Antibody recognition of a charged helical surface on a Cro/CI family-related regulator

A surface that mixes acids, bases and small nonpolar groups poses a difficult chemical problem. Its charged side chains are well solvated, so a binder must replace the water it displaces with suitably placed partners while fitting the nonpolar patches between them. The target here, a bacterial Cro/CI family-related transcription regulator, presents such a surface, and the binder is an antibody Fv. All structures and binding outcomes that follow are computed estimates, and none has been measured.

Target sequence: MPVDEPHRVLCHLDDLLERRGMTLAALADAVGVTVVNLSVLKNNRAKAVRFSTLTAICEALDCAVGELFTIAPE

Starting antibody: VH: EVKLQESGGGLVQPGGSLKLSCATSGFTISDYYMYWVRQTPEKRLEWVAYITGLLGLKYYPDTVKGRFTISRDNAKNTLYLQMSRLKSEDTAMYYCARKDPVTRKLYWGQGTTVTVSS VL: DIVLTQSPSSLSASLGDTITITCHASQNVYNYLSWYQQKPGNIPKLLIYKASNLNTGVPSRFSGSGSGTGFTLTISSLQPEDIATYYCQQDDGGPLTFGGGTKLEIK

Computed backbone of the complex, before any changes:
Amino acid sequence: MPVDEPHRVLCHLDDLLERRGMTLAALADAVGVTVVNLSVLKNNRAKAVRFSTLTAICEALDCAVGELFTIAPE
Amino acid sequence: EVKLQESGGGLVQPGGSLKLSCATSGFTISDYYMYWVRQTPEKRLEWVAYITGLLGLKYYPDTVKGRFTISRDNAKNTLYLQMSRLKSEDTAMYYCARKDPVTRKLYWGQGTTVTVSS
Amino acid sequence: DIVLTQSPSSLSASLGDTITITCHASQNVYNYLSWYQQKPGNIPKLLIYKASNLNTGVPSRFSGSGSGTGFTLTISSLQPEDIATYYCQQDDGGPLTFGGGTKLEIK
């Protein structure tokens, strides 16, 4: 039986934005993506993220990829 | 070998302007977060600007926002701090620093002195 | 912004003593805390990074501990060359903040 395309990747964008004092809109502008695209990522609804976008997000937030994403336990 | 050397400090009157330079070698400046940090006569250390590596985003504390501008010339591997509307409170030793992306270690230059006095 | 509070602001100790300096962060900085030594007339020198990692070339009598909001620098077997001011510094990302410094004198 194919498993529904759920994933256990948790995005910590909300926590990182708060820690940096940065708005979602400011991050979107800095990275060059739409607020809607970041909101999808923030709410764990994204199916994919380009590595170039991932790099830009982590640079703008001054964080490691592993701080942005973790794998939730079952 | 990582090297950072600041220049351009001096004596300036209140309301004046000054541009600091930081010549770097041993690394590609656009790969790193670069900072300007100052040490006041009271020996307090404080950050006054930084620029991110890839994106070149620029950030300032409220105390200098609108008066200071960080910039870089990637071809010359040089960091700059343009200071305007200088106040006596801006009197300090100014350092440039490189932050390692993994360890977060700061590598410091030798500093250049800025004195704002009538 | 994150405020770092160092304690004490100054202290006087004897050669061979073990001393501690504390640094309190106003919010969680995880382990992103460094310790610097600054001798008169010199630039700040990194001693400890990521709370507990000894920087290359730093004597093992220096050690760091802590996480979250509370951090400690320990100097054992105090030597004459340890006369300096010590600073903590946080880097939880982006802005850097520094403690007010601890001036160490040897009796």
């Amino acid at each position: 039986m194919p498993v529904d395309e759920p994933h256990r990747v948790l995005c910590h964008l909300d926590d990182l934005l708060e820690r940096r004092g940065m708005t979602l809109a400011a991050l979107a502008d800095a990275v060059g993506v739409t607020v809607v695209n970041l909101s999808v990522l923030k709410n764990n609804r994204a199916k994919a993220v380009r590595f170039s976008t991932l790099t830009a997000i982590c640079e703008a937030l001054d964080c490691a990829v592993g701080e942005l994403f973790t794998i939730a336990p079952e | 070998e990582v090297k950072l050397q600041e220049s351009g400090g001096g004596l300036v009157q209140p309301g004046g302007s000054l541009k600091l330079s930081c010549a770097t070698s041993g690394f590609t400046i656009s790969d790193y977060y670069m900072y300007w940090v100052r040490q006041t006569p009271e020996k307090r250390l404080e950050w006054v600007a930084y620029i991110t590596g890839l994106l070149g985003l620029k950030y300032y504390p409220d105390t200098v926002k609108g008066r200071f501008t960080i910039s870089r010339d990637n071809a010359k591997n040089t960091l700059y701090l343009q200071m305007s509307r200088l106040k006596s409170e801006d009197t300090a030793m100014y350092y440039c620093a490189r932050k390692d992306p993994v360890t977060r270690k700061l590598y410091w230059g030798q500093g250049t002195t800025v004195t704002v006095s009538s | 912004d994150i405020v770092l509070t160092q304690s004490p602001s100054s202290l006087s100790a004897s050669l061979g003593d073990t001393i501690t300096i504390t640094c309190h962060a106003s919010q969680n900085v995880y382990n992103y805390l460094s310790w610097y030594q600054q001798k008169p007339g010199n630039i700040p020198k990194l001693l400890i990074y990521k709370a507990s990692n000894l920087n290359t070339g730093v004597p093992s009598r220096f050690s760091g501990s802590g996480s979250g909001t509370g951090f400690t620098l320990t100097i054992s077997s105090l030597q004459p060359e340890d006369i300096a001011t010590y600073y903590c510094q946080q880097d939880d990302g982006g802005p850097l903040t520094f403690g007010g410094g601890t001036k160490l004198e040897i009796k």

Numbering runs sequentially along each chain and follows no antibody convention. The site comprises target Arg19, Arg20, Ala30, Ala56, Cys58, Glu59, Ala60, Leu61 and Glu67 in helices, and Met22, Asp62 and Cys63 in loops. Each step is compared with the baseline, the best design up to that point, which is initially the starting antibody.

1. Light-chain G94N replaces a CDR-L3 glycine whose backbone hydrogen-bonds to target Asp62. Predicted binding is weaker, and the baseline stands. The variant cannot be placed reliably on the target; the loop may need glycine's small size or conformational freedom here.

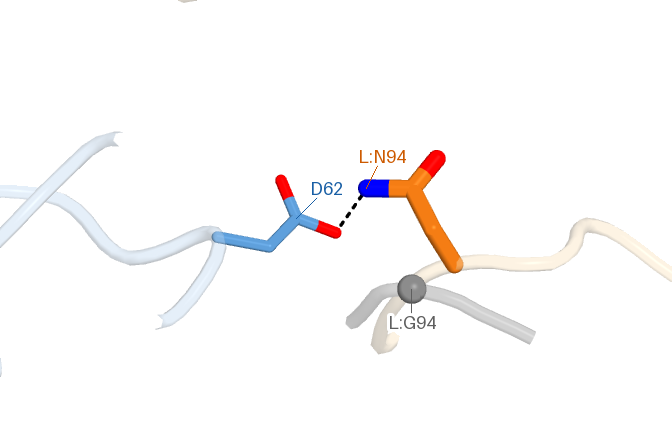
Light-chain G94N beside target Asp62, with the old side chain in gray, the new one in orange and target residues in blue. The close-ups each come from a single predicted structure, whose polar contacts are dashed; the text counts only contacts that most of the models share.

2. Heavy-chain T52R alters a CDR-H2 threonine that rests against target Glu59. The modelled interaction gets much weaker, and threonine stays. No dependable binding geometry emerges. Although arginine complements glutamate in charge, it is probably too long for this position.

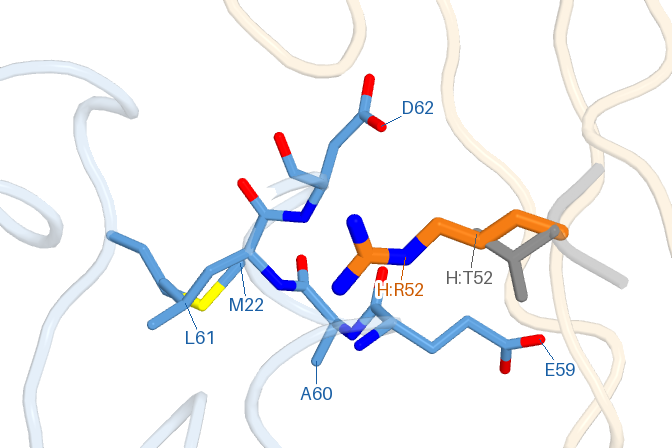
Heavy-chain T52R, superposed on the baseline pose, with target Met22 and Glu59 to Asp62.

3. Heavy-chain Y35F and light-chain Y30W replace tyrosines that, respectively, graze target Asp62 and lie against target Arg19. The pair is predicted to be neutral and is not adopted. Phe35 makes no persistent contact and Trp30 only brushes Arg19, while heavy-chain Tyr59 gains packing with target Met22 and light-chain Tyr32 with target Glu67. These gains and losses may cancel.

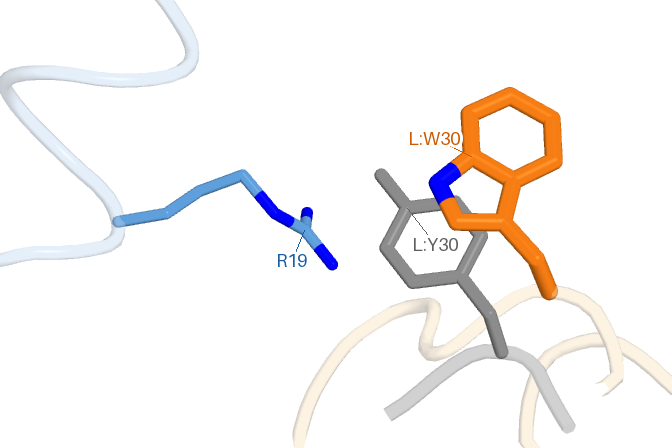
Light-chain Y30W beside target Arg19.

4. Light-chain G93E replaces a CDR-L3 glycine in marginal contact with target Arg20 and Asp62. Predicted affinity is far lower, so glycine is retained. The variant's position on the target is uncertain. Glutamate could in principle pair with Arg20, but it may crowd the loop and repel Asp62.

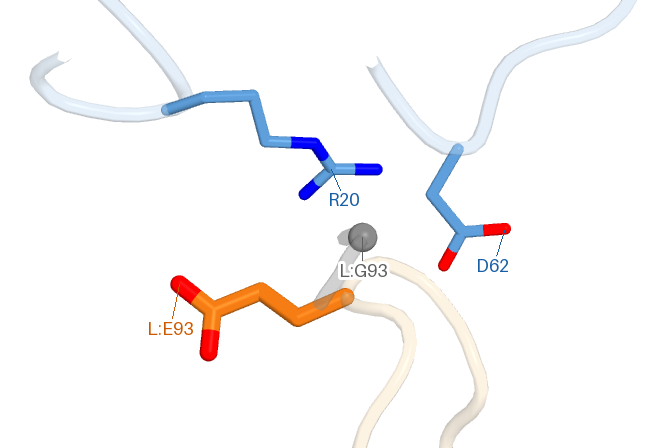
Light-chain G93E with target Arg20 and Asp62.

5. Heavy-chain R104Q changes a CDR-H3 arginine that forms a salt bridge with target Glu67 and a hydrogen bond to the backbone of target Asp62, while lying near the like-charged target Arg20. The replacement is predicted to be strongly deleterious and is discarded. With no well-defined complex to inspect, the likely explanation is that the lost ion pair outweighs any relief of repulsion.

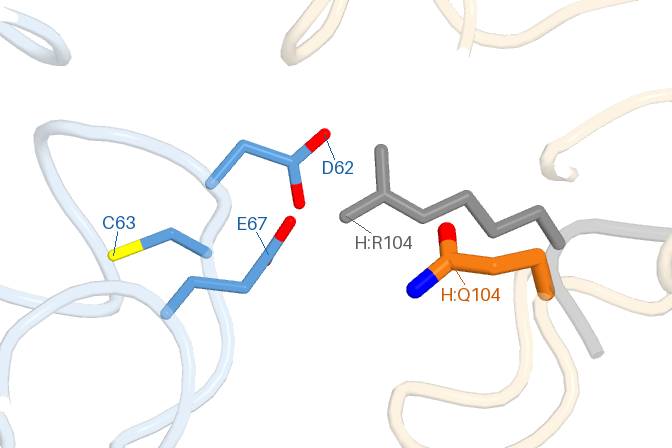
Heavy-chain R104Q with target Asp62, Cys63 and Glu67.

6. Heavy-chain L54K replaces a CDR-H2 leucine that contacts target Glu59 through packing and a backbone hydrogen bond. Predicted binding is stronger, and this variant becomes the baseline. Lys54 gives up the packing but keeps the backbone bond, and heavy-chain Thr52 gains a hydrogen bond to Glu59. The lysine forms no salt bridge, so any benefit from its charge presumably acts at longer range.

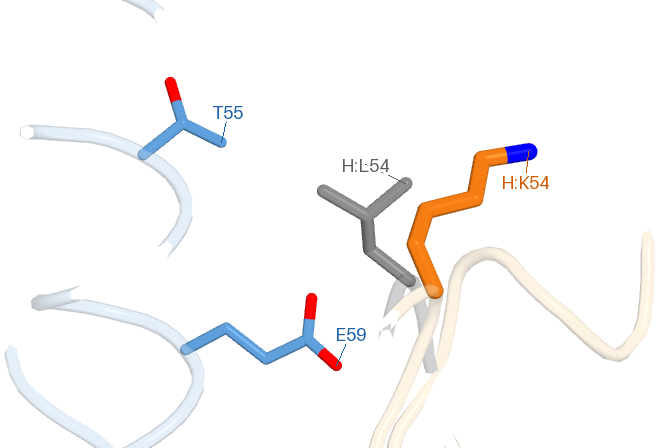
Heavy-chain L54K with target Thr55 and Glu59.

7. Heavy-chain G53P alters the adjacent glycine, whose backbone also hydrogen-bonds to target Glu59. The modelled interaction gets stronger, and proline is carried forward. Lacking an amide hydrogen, Pro53 packs against Glu59 instead. Heavy-chain Tyr59 now touches target Met22 and bonds to the backbone of target Ala60, and the backbone of light-chain Asn28 bonds to target Arg19. Heavy-chain Leu55 leaves Ala60, while heavy-chain Arg104 moves away from target Arg20 and loses its bond to the backbone of target Asp62. The added packing and a resettled interface may together account for the gain.

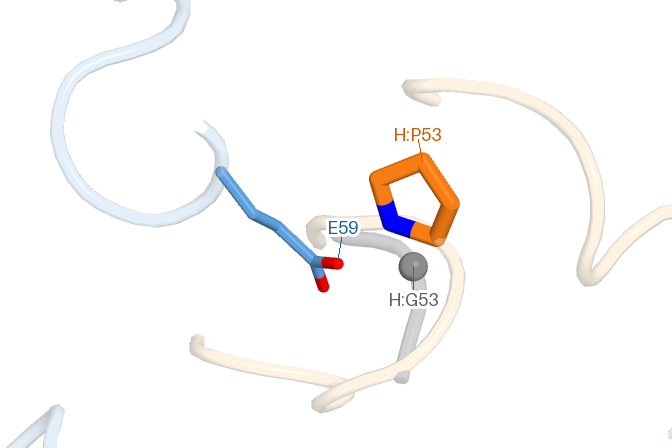
Heavy-chain G53P beside target Glu59.

8. Heavy-chain L57I exchanges the CDR-H2 leucine covering target Ala30 and Ala60 for its isomer. Predicted affinity is essentially unchanged, and leucine remains. Ile57 covers both alanines, suggesting that this nonpolar patch accepts either branching pattern.

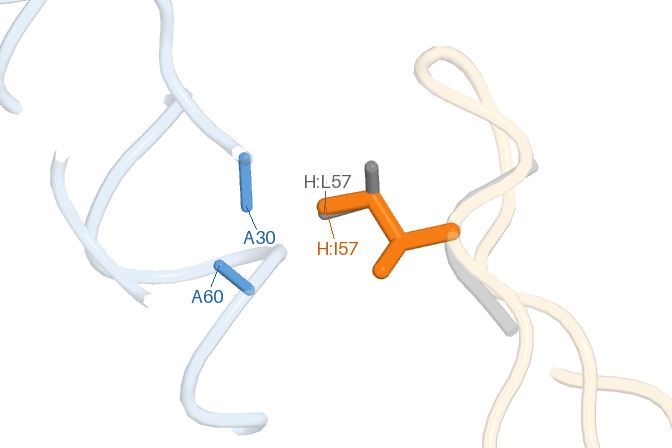
Heavy-chain L57I with target Ala30 and Ala60.

9. Heavy-chain L57Y and Y59A together replace that leucine and the tyrosine that packs against target Met22 and bonds to the backbone of target Ala60. Predicted binding is much weaker, and neither is kept. The model settles on no clear arrangement. Crowding at position 57, lost contacts at position 59, or both could be responsible.

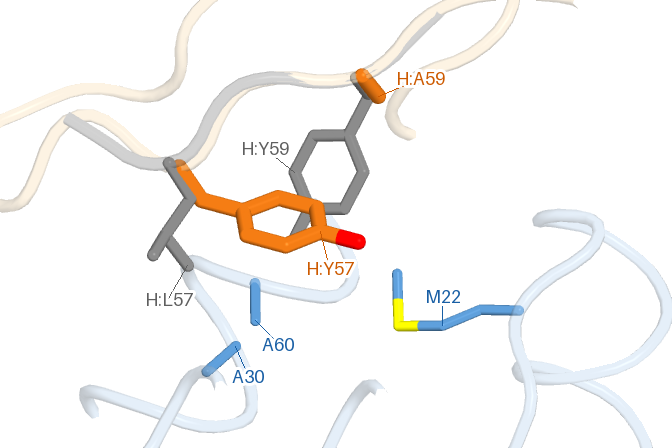
Heavy-chain L57Y and Y59A, overlaid on the baseline pose, with target Met22, Ala30 and Ala60.

10. Light-chain G94D returns to the glycine whose backbone bonds to target Asp62. The replacement is predicted to be severely deleterious, leaving the baseline in place. As with asparagine, the complex is poorly defined. Both results suggest little tolerance for a side chain here, and aspartate may add repulsion from Asp62.

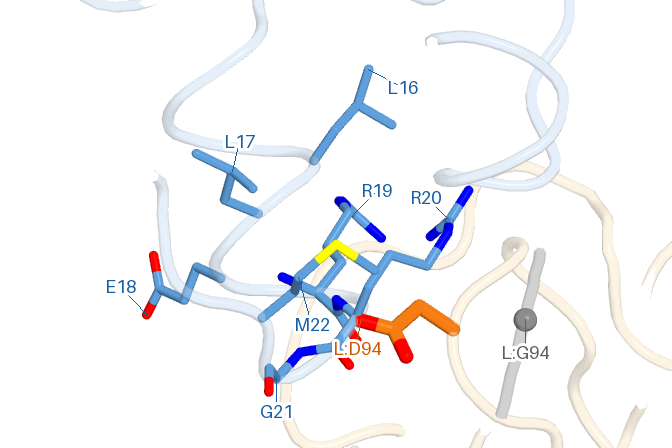
Light-chain G94D, superposed on the baseline pose, with target Leu16 to Met22.

11. Heavy-chain Y33F and L57S are made together. Tyr33, in CDR-H1, lies against target Glu59 and Asp62 and hydrogen-bonds to the Glu59 backbone, while Leu57 covers target Ala30 and Ala60. Predicted affinity is far lower, and the pair is rejected. No trustworthy geometry results. One replacement removes a hydroxyl and the other nonpolar bulk, but their effects cannot be separated.

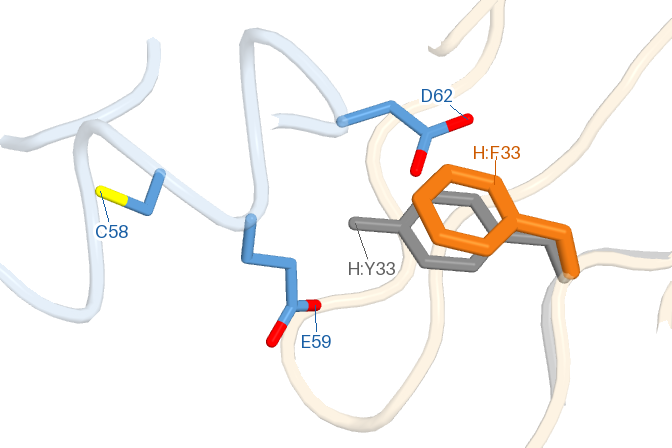
Heavy-chain Y33F, overlaid on the baseline pose, with target Cys58, Glu59 and Asp62.

12. Heavy-chain L57V shortens the side chain over target Ala30 and Ala60 by one carbon. The modelled interaction gets much weaker, so leucine stays. Val57 reaches only Ala60, and light-chain Asp92 comes close to the like-charged target Glu67. Since isoleucine is tolerated, the position probably requires enough length to span both alanines.

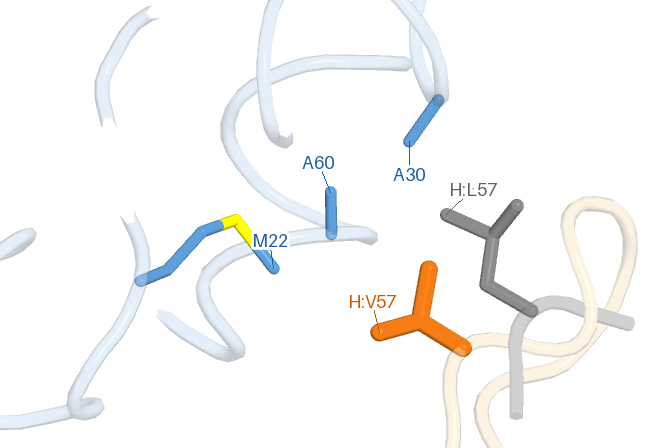
Heavy-chain L57V with target Met22, Ala30 and Ala60.

13. Heavy-chain P53Y replaces the proline resting on target Glu59. The change is predicted to be neutral, and the baseline keeps proline. Tyr53 packs against Glu59 and restores the backbone hydrogen bond, while light-chain Tyr32 gains packing with target Glu67. The similar standing of such different residues suggests that contact with Glu59 matters more than proline's rigidity.

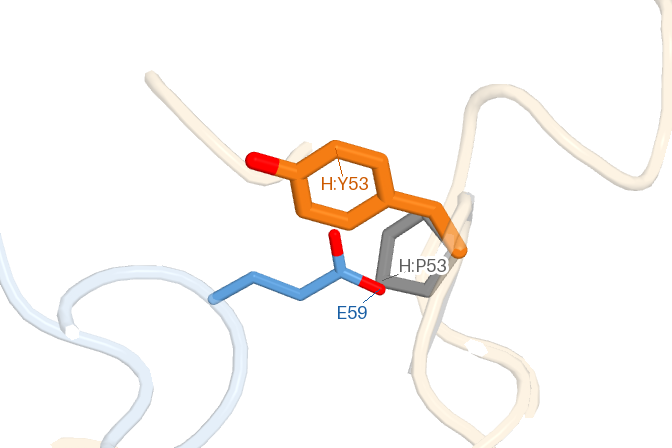
Heavy-chain P53Y beside target Glu59.

14. Heavy-chain Y33R replaces, this time alone, the tyrosine that contacts target Glu59 and Asp62 and bonds to the Glu59 backbone. Predicted binding is far weaker, and tyrosine is retained. The variant has no convincing placement. Even between two acids, a positive charge apparently cannot substitute for the ring and its hydroxyl.

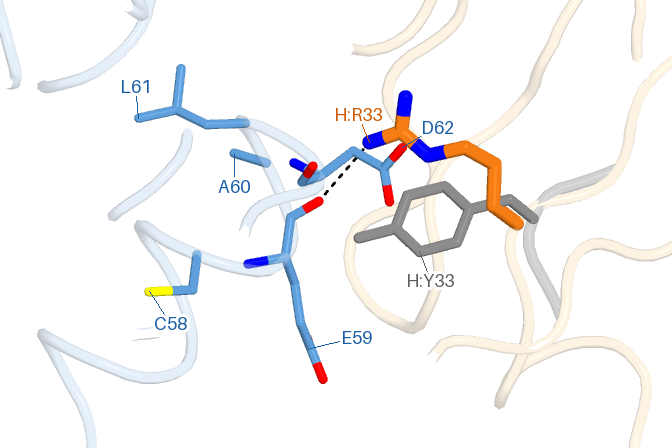
Heavy-chain Y33R with target Cys58 to Asp62.

15. Heavy-chain K54L restores leucine where the backbone bonds to target Glu59, and light-chain D91S removes an acid close to target Asp62. Together they are predicted to be deleterious and are set aside. Leu54 keeps the backbone bond, while Ser91 has no lasting contact. Light-chain Tyr30 gains packing and a hydrogen bond with target Arg19, and light-chain Tyr32 packs against target Glu67, but the hydrogen bonds from heavy-chain Tyr59 and light-chain Asn28 disappear. The result agrees with the preference for lysine in step 6, although serine's own effect is unresolved.

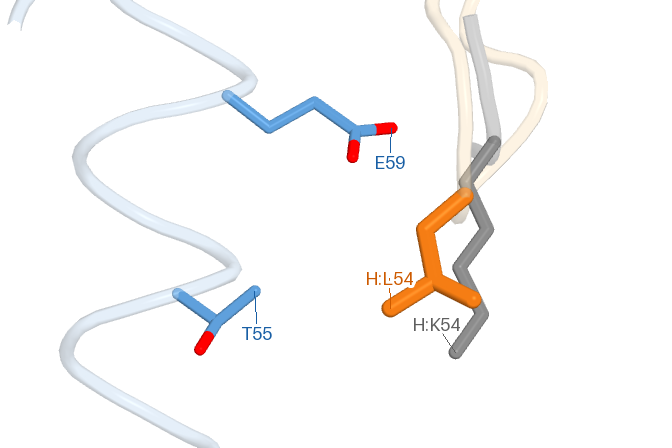
Heavy-chain K54L with target Thr55 and Glu59.

16. Light-chain G93P replaces a glycine whose backbone, in the current baseline, hydrogen-bonds to target Arg20. Predicted affinity is lower, and glycine stays. Pro93 packs against target Arg19, heavy-chain Tyr50 bonds to Arg20, and light-chain Asp91 moves away from target Asp62. However, light-chain Asp92 loses both its salt bridge and its backbone bond to Arg20 and approaches target Glu67. As with glutamate, replacing this glycine probably disturbs the fit of the loop.

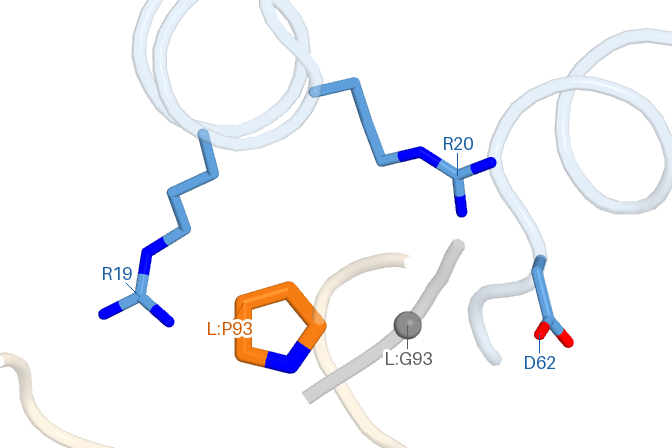
Light-chain G93P with target Arg19, Arg20 and Asp62.

17. Heavy-chain Y50R and Y59E replace two CDR-H2 tyrosines. The first has no consistent target contact, and the second touches target Met22 and bonds to the backbone of target Ala60. The pair is predicted to be beneficial and defines a new baseline. Arg50 packs against target Asp62 and forms a salt bridge with it, while Glu59 of the heavy chain only grazes Met22 and Ala60. Heavy-chain Arg104 also gains a salt bridge to Asp62 and a bond to its backbone. Light-chain Asp92 loses its salt bridge with target Arg20, and light-chain Gly94 its bond to Asp62. Better charge pairing around Asp62 is a plausible cause, but neither replacement is tested alone.

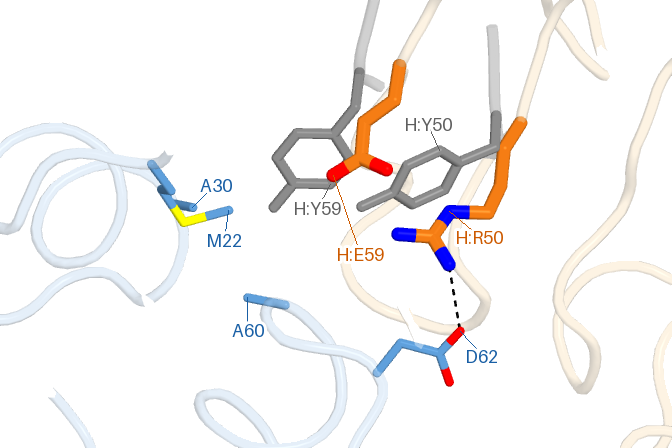
Heavy-chain Y50R and Y59E with target Met22, Ala30, Ala60 and Asp62.

18. Heavy-chain T52N alters the threonine that now both packs against and hydrogen-bonds to target Glu59. The modelled interaction gets much weaker, and the baseline is unchanged. Asn52 only skims target Glu59 and Ala60. Heavy-chain Tyr33 loses its packing with Glu59, heavy-chain Lys54 its backbone bond to that residue, and heavy-chain Leu55 its contact with target Ala56. With the arginine result, this suggests that threonine's compact shape helps seat the surrounding residues.

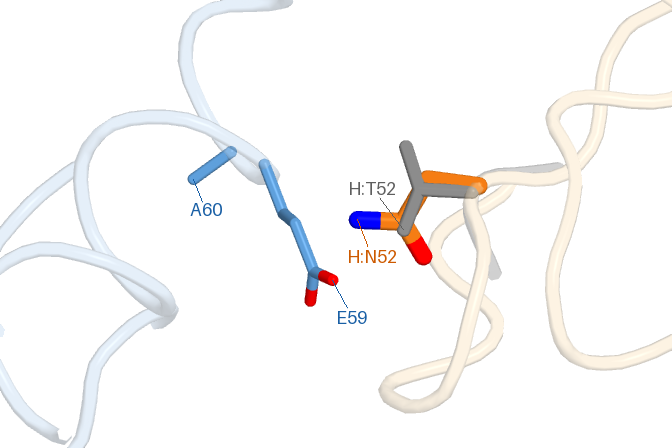
Heavy-chain T52N with target Glu59 and Ala60.

The best design overall is that of step 17, carrying heavy-chain Y50R, G53P, L54K and Y59E with an unchanged light chain. Its predicted binding is far stronger than that of the starting antibody, and its interface is modelled with confidence.

Final antibody: VH: EVKLQESGGGLVQPGGSLKLSCATSGFTISDYYMYWVRQTPEKRLEWVARITPKLGLKEYPDTVKGRFTISRDNAKNTLYLQMSRLKSEDTAMYYCARKDPVTRKLYWGQGTTVTVSS VL: DIVLTQSPSSLSASLGDTITITCHASQNVYNYLSWYQQKPGNIPKLLIYKASNLNTGVPSRFSGSGSGTGFTLTISSLQPEDIATYYCQQDDGGPLTFGGGTKLEIK

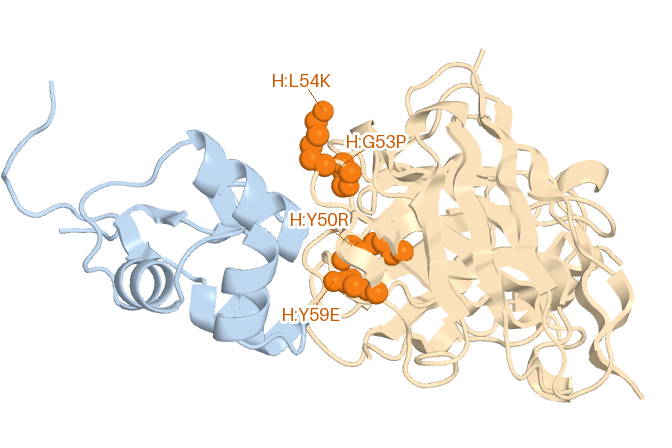
The whole final complex, with the target in pale blue, the antibody in pale orange and side chains that differ from the start as orange spheres.

The predictions favor an interface organized around the target's acids. Target Glu59 is best enclosed by heavy-chain Tyr33, a compact hydroxyl-bearing Thr52, a packing residue such as proline or tyrosine at position 53, and the backbones of Lys54 and Leu55. Target Asp62 suits basic partners, here heavy-chain Arg50, Lys99 and Arg104, the last of which also pairs with target Glu67 alongside a hydrogen bond from light-chain Tyr32. Target Ala30 and Ala60 call for leucine or isoleucine at heavy-chain position 57. On the basic side of the site, light-chain Asp92 pairs with target Arg19, and the backbone of CDR-L3 bonds to target Arg20.

The predictions disfavor replacing light-chain Gly93 or Gly94, especially with acids, as well as shortening heavy-chain Leu57, neutralizing heavy-chain Arg104 or exchanging heavy-chain Thr52 for asparagine. They also disfavor arginine at heavy-chain positions 33 and 52: positive charge appears to help on this surface only where it preserves the close fit around target Glu59.